# Fitting a Minibinder to an ABM Domain

The starting design is a helical minibinder of 94 residues that rests against a helix of its target, an ABM domain-containing protein from unclassified Nitrospirota.

Starting design: SREEAEREIDKLEARFEDPFDRFLARALATLKGVDKLKRLREIWEKGGGDKRDEVIEALAQYLADEQGFDYEEALNYLRENADRLERVLKKAGQ

Target: MFAGFQTFECKQGKKFEMVMLWNSAILPELAKQSGCKGGLLLVDPESNKCMGIELWDDDVAASSFDTNGSFQKLAAKLTPVVTAPPERRQLQVMAQNVTQGT

In silico complex, binder last:
Amino acid sequence: MFAGFQTFECKQGKKFEMVMLWNSAILPELAKQSGCKGGLLLVDPESNKCMGIELWDDDVAASSFDTNGSFQKLAAKLTPVVTAPPERRQLQVMAQNVTQGT
Amino acid sequence: SREEAEREIDKLEARFEDPFDRFLARALATLKGVDKLKRLREIWEKGGGDKRDEVIEALAQYLADEQGFDYEEALNYLRENADRLERVLKKAGQ
Repeated sequence: MFAGFQTFECKQGKKFEMVMLWNSAILPELAKQSGCKGGLLLVDPESNKCMGIELWDDDVAASSFDTNGSFQKLAAKLTPVVTAPPERRQLQVMAQNVTQGT
Repeated sequence: SREEAEREIDKLEARFEDPFDRFLARALATLKGVDKLKRLREIWEKGGGDKRDEVIEALAQYLADEQGFDYEEALNYLRENADRLERVLKKAGQ
């Protein structure tokens, strides 16, 4: 299993809209991506720092999300609420114990 | 049933293209029930500022209690975006 990991900063006063976009635009489109196992938005309650996580069956699915332009399309939806484009890294999941609602 | 209610909410949400509108439509339908949105629209349209404030506060409280939003942030968004909430409610309450 592989993960896409994004770091970004929410614009001042835009945390509510950030969460709205993730719930109603980002996560639904992510669920349509081939090999996607899920996604998370993490918001620091004490700062404007945010983290996005997307989970993939394998490294090919995780890489294709970036190289086929899909990540860029989804990241562009966040332009109104982020201070700069999200920075994405691809990482391997080496340990997990997450209960999935399927 | 809960599953039937969720299907009705999904159908309602699908009528909206804008992601902010979809979020608000889903939140209203979850808070009040899809079958109550026509009456909620009527209350909003006829009730003046006090009734609109009650709707906004109830929605902000729901978002805080059930979805972990900060109450003041949710409240401020809804107050500043009452036009969007009204458009969503008009369409959802048809």

From the binder's second helix, Pro19, Phe20, Arg22, Phe23 and Leu24 cover the target between Glu17 and Ala25. The binder's Leu63, Phe69, Ala74 and Tyr77 gather around target Phe16. All structures and binding effects here are computed, and none is measured.

## Round 1

Binder Phe20, in helix 2, lies against target Glu17, Met20 and Leu21. What happens on mutating phenylalanine 20 to histidine?

Prediction: The variant is far less likely to bind, by the model, and cannot be placed reliably. Histidine is probably too polar for the greasy patch formed by target Met20 and Leu21.

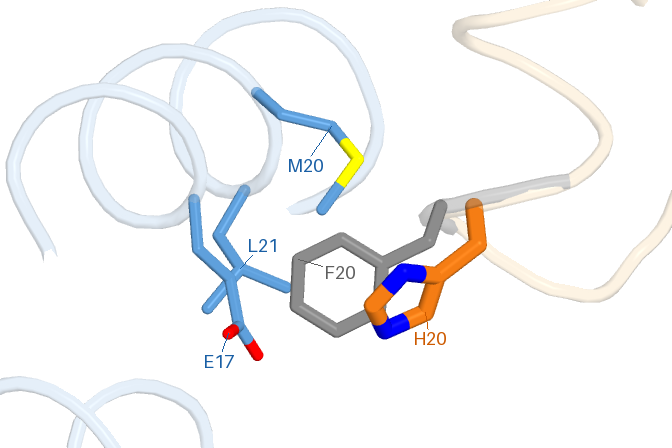
Phenylalanine 20 to histidine, with the old side chain gray, the new one orange, and target Glu17, Met20 and Leu21 blue. The close-ups each come from a single predicted structure, whose polar contacts are dashed; the description keeps to bonds found in a majority of the models.

## Round 2

Binder Phe69 reaches from a loop to target Phe16 and Val19. How does phenylalanine 69 to valine fare?

Prediction: It outperforms the start in silico and becomes the running best. The binder shifts, and Val69 meets target Met20. Binder Pro19 trades target Ser24 for Lys77 and Pro80, while binder Phe23 loses its backbone hydrogen bond to target Ser24. A smaller hydrophobic side chain may let the loop settle more comfortably.

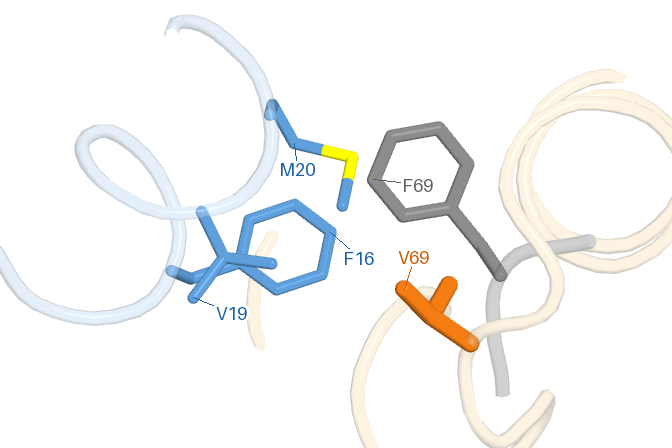
Phenylalanine 69 to valine, with the designs superimposed beside target Phe16, Val19 and Met20.

## Round 3

Binder Arg84, in helix 5, forms a salt bridge with target Glu17 but also sits near the positive charge of target Lys14. What does arginine 84 to histidine do?

Prediction: The predicted effect is strongly negative, and no dependable complex emerges. Histidine is shorter and mostly neutral, so losing the salt bridge likely outweighs any relief from repulsion.

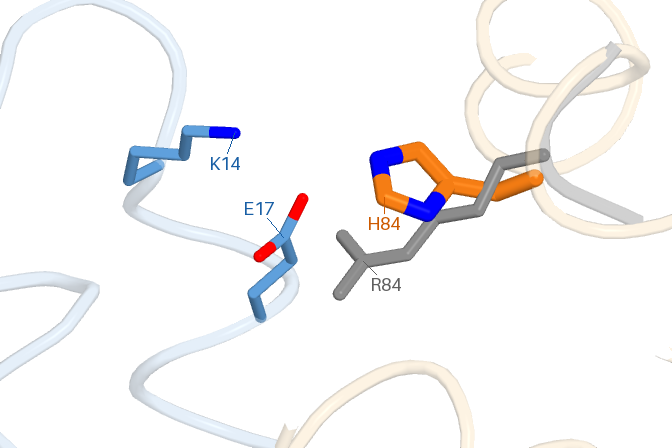
Arginine 84 to histidine, with the designs overlaid near target Lys14 and Glu17.

## Round 4

Binder Arg39, in helix 3, has no lasting contact with the target, while Ala74, in helix 5, touches target Phe16. What follows from arginine 39 to glutamate together with alanine 74 to valine?

Prediction: Predicted binding is stronger, and both mutations join the running best. Val74 keeps the contact with target Phe16, and Glu39 stays out of the interface. The binder shifts, returning Pro19 to target Ser24 and Ala25 and bringing binder Phe23 against target Phe16. Valine may fill the space beside that ring better, though neither mutation can be credited alone.

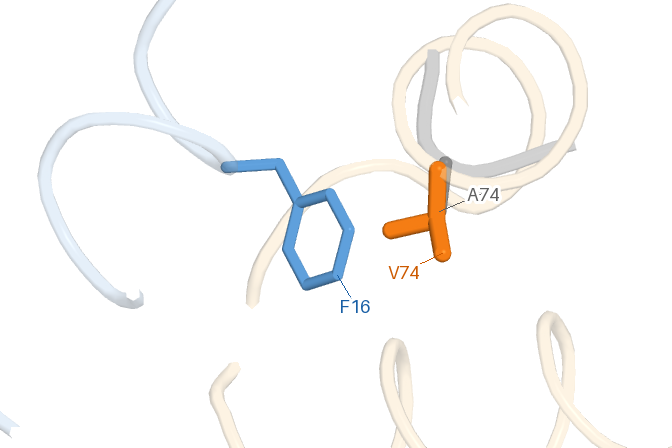
Alanine 74 to valine, with the designs superimposed at target Phe16.

## Round 5

Binder Val69 now touches target Phe16. Binder Glu73, in helix 5, rests against target Gly13 and Lys15 and hydrogen-bonds to the backbone of Lys14, Lys15 and Phe16. What about valine 69 to alanine with glutamate 73 to aspartate?

Prediction: The pair underperforms badly in silico, leaving the binder's position uncertain. Both side chains become shorter, so either may fail to reach its partners.

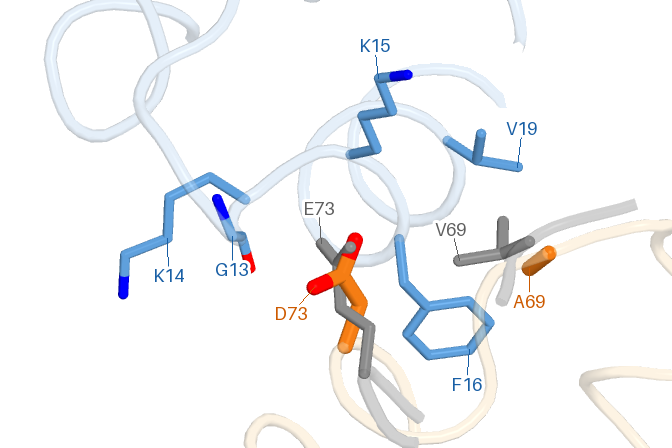
Valine 69 to alanine and glutamate 73 to aspartate, beside target Gly13, Lys14, Lys15, Phe16 and Val19.

## Round 6

Binder Gln67, in helix 4, leans on target Val19. Does glutamine 67 to threonine help or hurt?

Prediction: The design is more likely to bind, by the model, and becomes the running best. Thr67 still touches target Val19. Binder Val69 gains contact with target Lys15, while binder Glu73 gives up its hydrogen bond to target Lys14. Compact threonine may fit this edge more neatly, although the contacts offer no clear explanation.

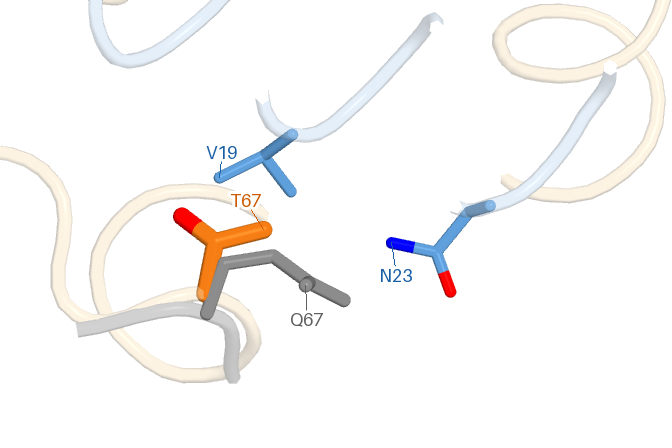
Glutamine 67 to threonine, next to target Val19 and Asn23.

## Round 7

Binder Pro19, in helix 2, sits against target Leu21, Ser24 and Ala25. Binder Glu73 touches target Gly13 and Lys15 and hydrogen-bonds to the backbone of Lys15 and Phe16. What comes of proline 19 to serine plus glutamate 73 to tryptophan?

Prediction: Predicted binding is much weaker, with no trustworthy arrangement of the two proteins. Serine lacks proline's nonpolar ring, and tryptophan cannot accept glutamate's hydrogen bonds. Either loss could be responsible.

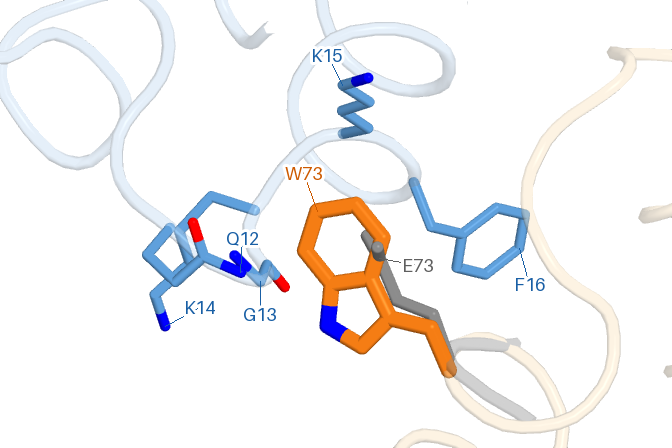
Glutamate 73 to tryptophan, with the designs overlaid along target Gln12 through Phe16.

## Round 8

Binder Phe23, in helix 2, contacts target Phe16, Met20 and Asn23, and its backbone hydrogen-bonds to target Ser24. How does the interface respond to phenylalanine 23 to tryptophan?

Prediction: The predicted effect is large and negative. Trp23 touches the same three residues, but the hydrogen bond disappears. Binder Pro19 loses target Leu21 and Ala25, and binder Phe20 loses target Glu17. The larger ring probably props helix 2 away from the target.

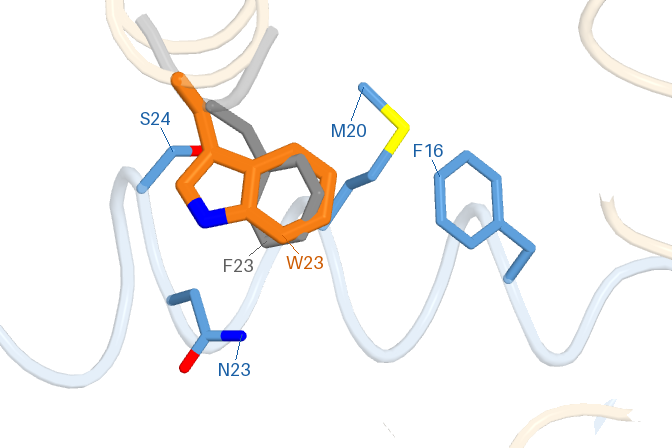
Phenylalanine 23 to tryptophan, among target Phe16, Met20, Asn23 and Ser24.

## Round 9

Binder Glu73 hydrogen-bonds to the backbone of target Lys15 and Phe16, where the target helix begins. What does glutamate 73 to aspartate do by itself?

Prediction: It underperforms the running best in silico. Asp73 makes no consistent contact with the target, and binder Val69 loses target Lys15. The first turn of a helix exposes backbone NH groups that a carboxylate can cap. Aspartate has the same charge as glutamate but, being one carbon shorter, apparently cannot reach them.

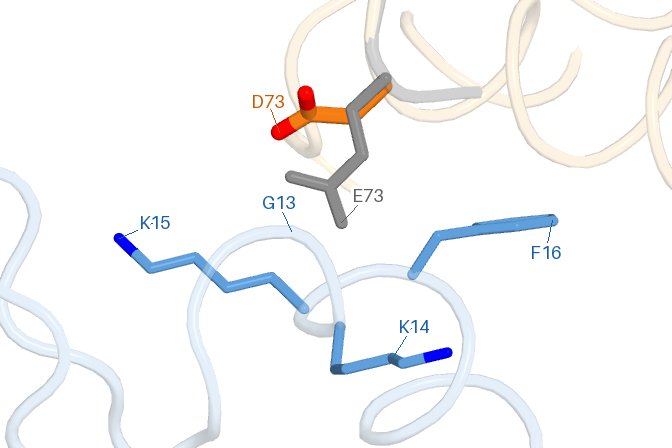
Glutamate 73 to aspartate, beside target Gly13, Lys14, Lys15 and Phe16.

## Round 10

Binder Leu63, in helix 4, borders target Phe16. Which way does leucine 63 to tryptophan move the result?

Prediction: By the model, binding becomes far less likely. Trp63 meets target Met20 instead, and the binder shifts, with Pro19 leaving target Leu21, Ser24 and Ala25 for Pro80. The space beside target Phe16 seems too tight for the bulky indole ring.

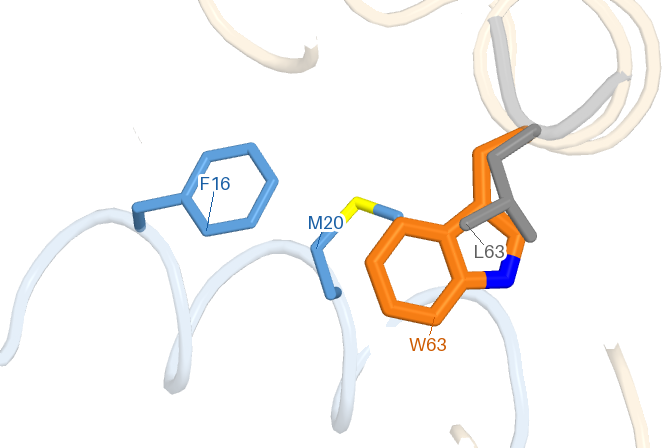
Leucine 63 to tryptophan, with the designs superimposed near target Phe16 and Met20.

## Round 11

Binder Glu13, in helix 1, only grazes target Ser24, while binder Phe20 covers target Glu17, Met20 and Leu21. What is the effect of glutamate 13 to serine with phenylalanine 20 to tryptophan?

Prediction: Together they make predicted binding far weaker. Ser13 has no stable contact, and Trp20 retains target Met20 and Leu21 but loses Glu17. A poorer fit of the larger ring is plausible, though the serine may contribute too.

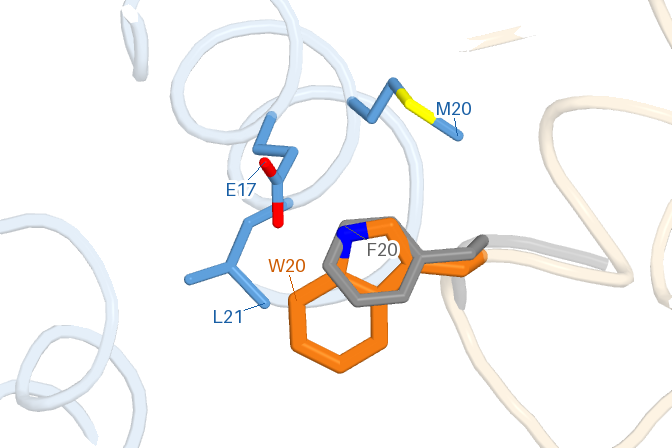
Phenylalanine 20 to tryptophan, facing target Glu17, Met20 and Leu21.

## Round 12

Binder Glu73 caps the target helix at Lys15 and Phe16 and touches target Gly13. What happens with glutamate 73 to tryptophan alone?

Prediction: This variant greatly underperforms in silico. Trp73 lies against target Lys15, Phe16 and Val19, but the backbone hydrogen bonds are gone. The binder shifts, and its Phe23 loses target Phe16. New nonpolar contact appears to be a poor substitute for the cap.

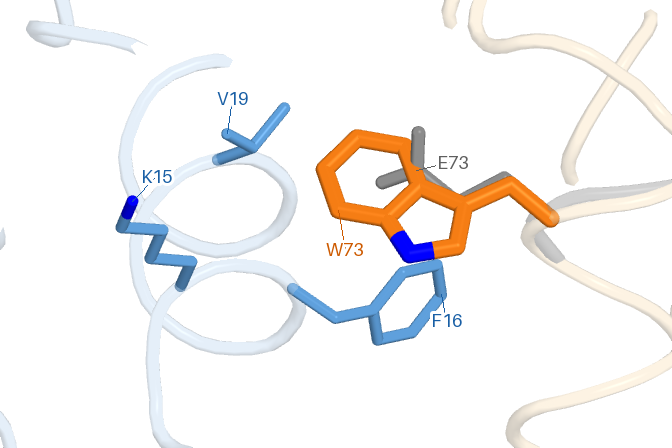
Glutamate 73 to tryptophan, with the designs overlaid at target Lys15, Phe16 and Val19.

## Round 13

Binder Phe23 spans target Phe16, Met20 and Asn23, with a backbone hydrogen bond to Ser24. How does phenylalanine 23 to isoleucine compare?

Prediction: The design is much less likely to bind, by the model. Ile23 touches only target Met20 and Ser24. Despite gains around binder positions 67 to 73, binder Pro19 loses target Leu21 and Ala25, and binder Leu24 loses target Met20. Taken with the tryptophan result, this suggests that position 23 depends on size and shape as well as hydrophobicity.

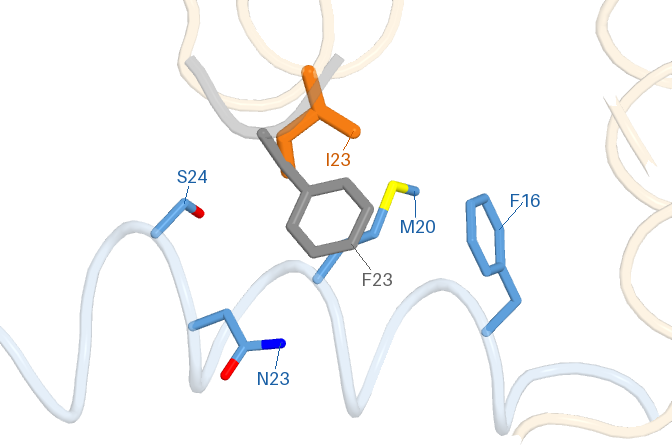
Phenylalanine 23 to isoleucine, among target Phe16, Met20, Asn23 and Ser24.

## Round 14

Binder Phe20 rests on target Glu17, Met20 and Leu21, and binder Glu73 holds the target backbone at Lys15 and Phe16. Where do phenylalanine 20 to leucine and glutamate 73 to arginine lead?

Prediction: Their predicted effect is sharply negative, and the model finds no convincing placement. Leucine offers less surface, while arginine cannot cap NH groups and may repel target Lys15. The two effects cannot be separated here.

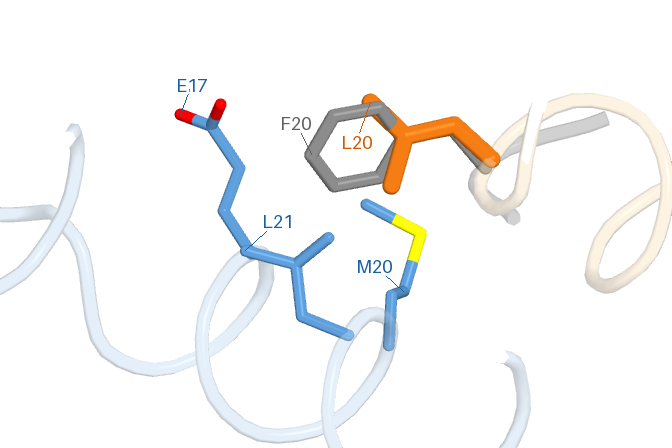
Phenylalanine 20 to leucine, beside target Glu17, Met20 and Leu21.

## Round 15

Binder Val69 touches target Lys15 and Phe16, whose backbone hydrogen-bonds to binder Glu73. What results from valine 69 to phenylalanine with glutamate 73 to aspartate?

Prediction: Much weaker binding is predicted, and the complex is too uncertain to interpret. Aspartate alone costs less in round 9, so the phenylalanine probably adds a penalty of its own.

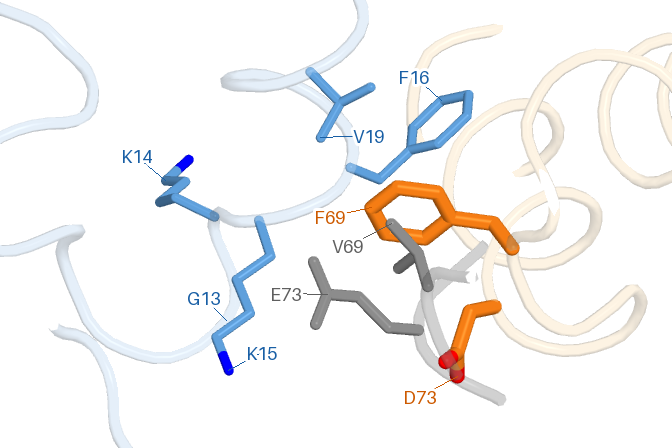
Valine 69 to phenylalanine and glutamate 73 to aspartate, near target Gly13, Lys14, Lys15, Phe16 and Val19.

## Round 16

Binder Val69 sits in its loop against target Lys15 and Phe16. What if valine 69 to phenylalanine, which restores the starting residue, is the only mutation?

Prediction: It underperforms in silico by a wide margin, with no reliable docking. The direction agrees with round 2. The ring may crowd this corner, perhaps more so now that binder Val74 also borders target Phe16.

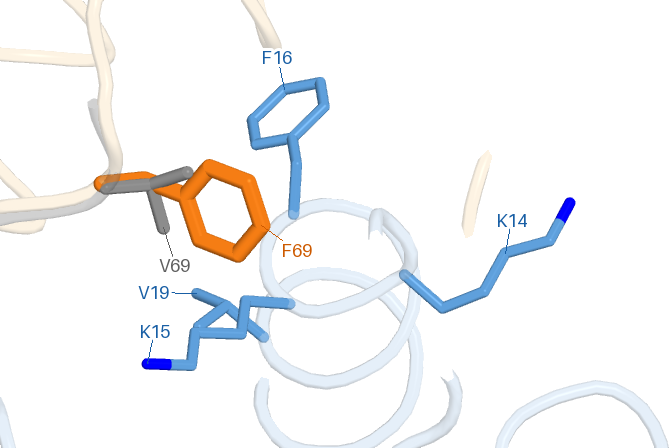
Valine 69 to phenylalanine, with the designs superimposed by target Lys14, Lys15, Phe16 and Val19.

## Round 17

Binder Glu13 brushes target Ser24, and binder Thr67 touches target Val19. How do glutamate 13 to alanine and threonine 67 to isoleucine fare together?

Prediction: The predicted effect is negative. Ala13 makes no lasting contact, and Ile67 reaches target Phe16 as well as Val19, but binder Phe23 loses its backbone hydrogen bond to target Ser24. Extra bulk at position 67 may tilt the binder, though neither mutation is tested alone.

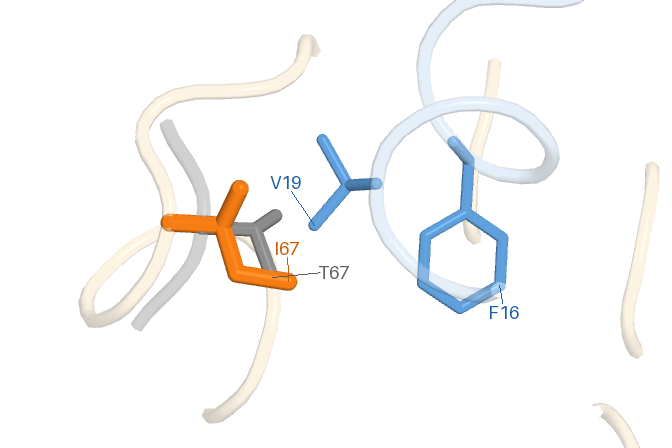
Threonine 67 to isoleucine, next to target Phe16 and Val19.

## What the target asks of a binder

The best design overall comes from round 6 and is far more likely to bind than the start, by the model, with a confidently predicted interface. It carries arginine 39 to glutamate, glutamine 67 to threonine, phenylalanine 69 to valine and alanine 74 to valine.

Final design: SREEAEREIDKLEARFEDPFDRFLARALATLKGVDKLKELREIWEKGGGDKRDEVIEALAQYLADETGVDYEEVLNYLRENADRLERVLKKAGQ

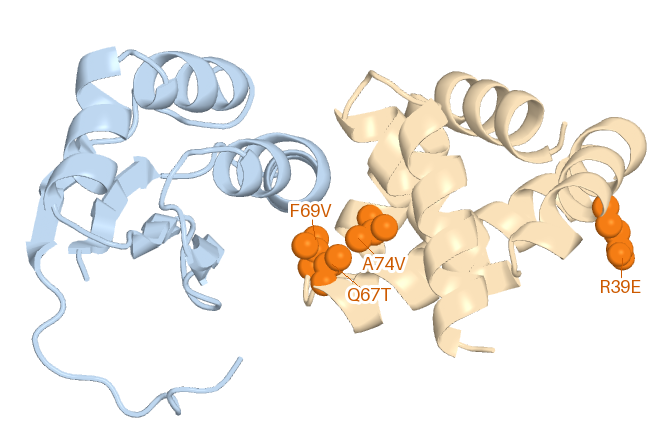
The final complex, with the target pale blue, the binder pale orange, and side chains that differ from the start as orange spheres.

The predictions favor a close hydrophobic fit over target Phe16, Val19, Met20 and Leu21. On binder helix 2, that means phenylalanine at positions 20 and 23, flanked by Pro19 and Leu24, with Arg22 and the Phe23 backbone hydrogen-bonding to target Ser24. Around target Phe16 and Val19, they favor modestly sized binder side chains, namely Leu63, Thr67, Val69 and possibly Val74, alongside the unchanged Tyr77.

Among polar residues, the predictions favor glutamate at binder position 73, long enough to cap the target helix, and arginine at 84, which can pair with target Glu17. They argue against histidine at binder position 20 or 84, isoleucine at 23, phenylalanine at 69, aspartate at 73, and tryptophan at 23, 63 or 73. On this surface, added bulk is best avoided wherever it would displace neighboring contacts or cost a backbone hydrogen bond.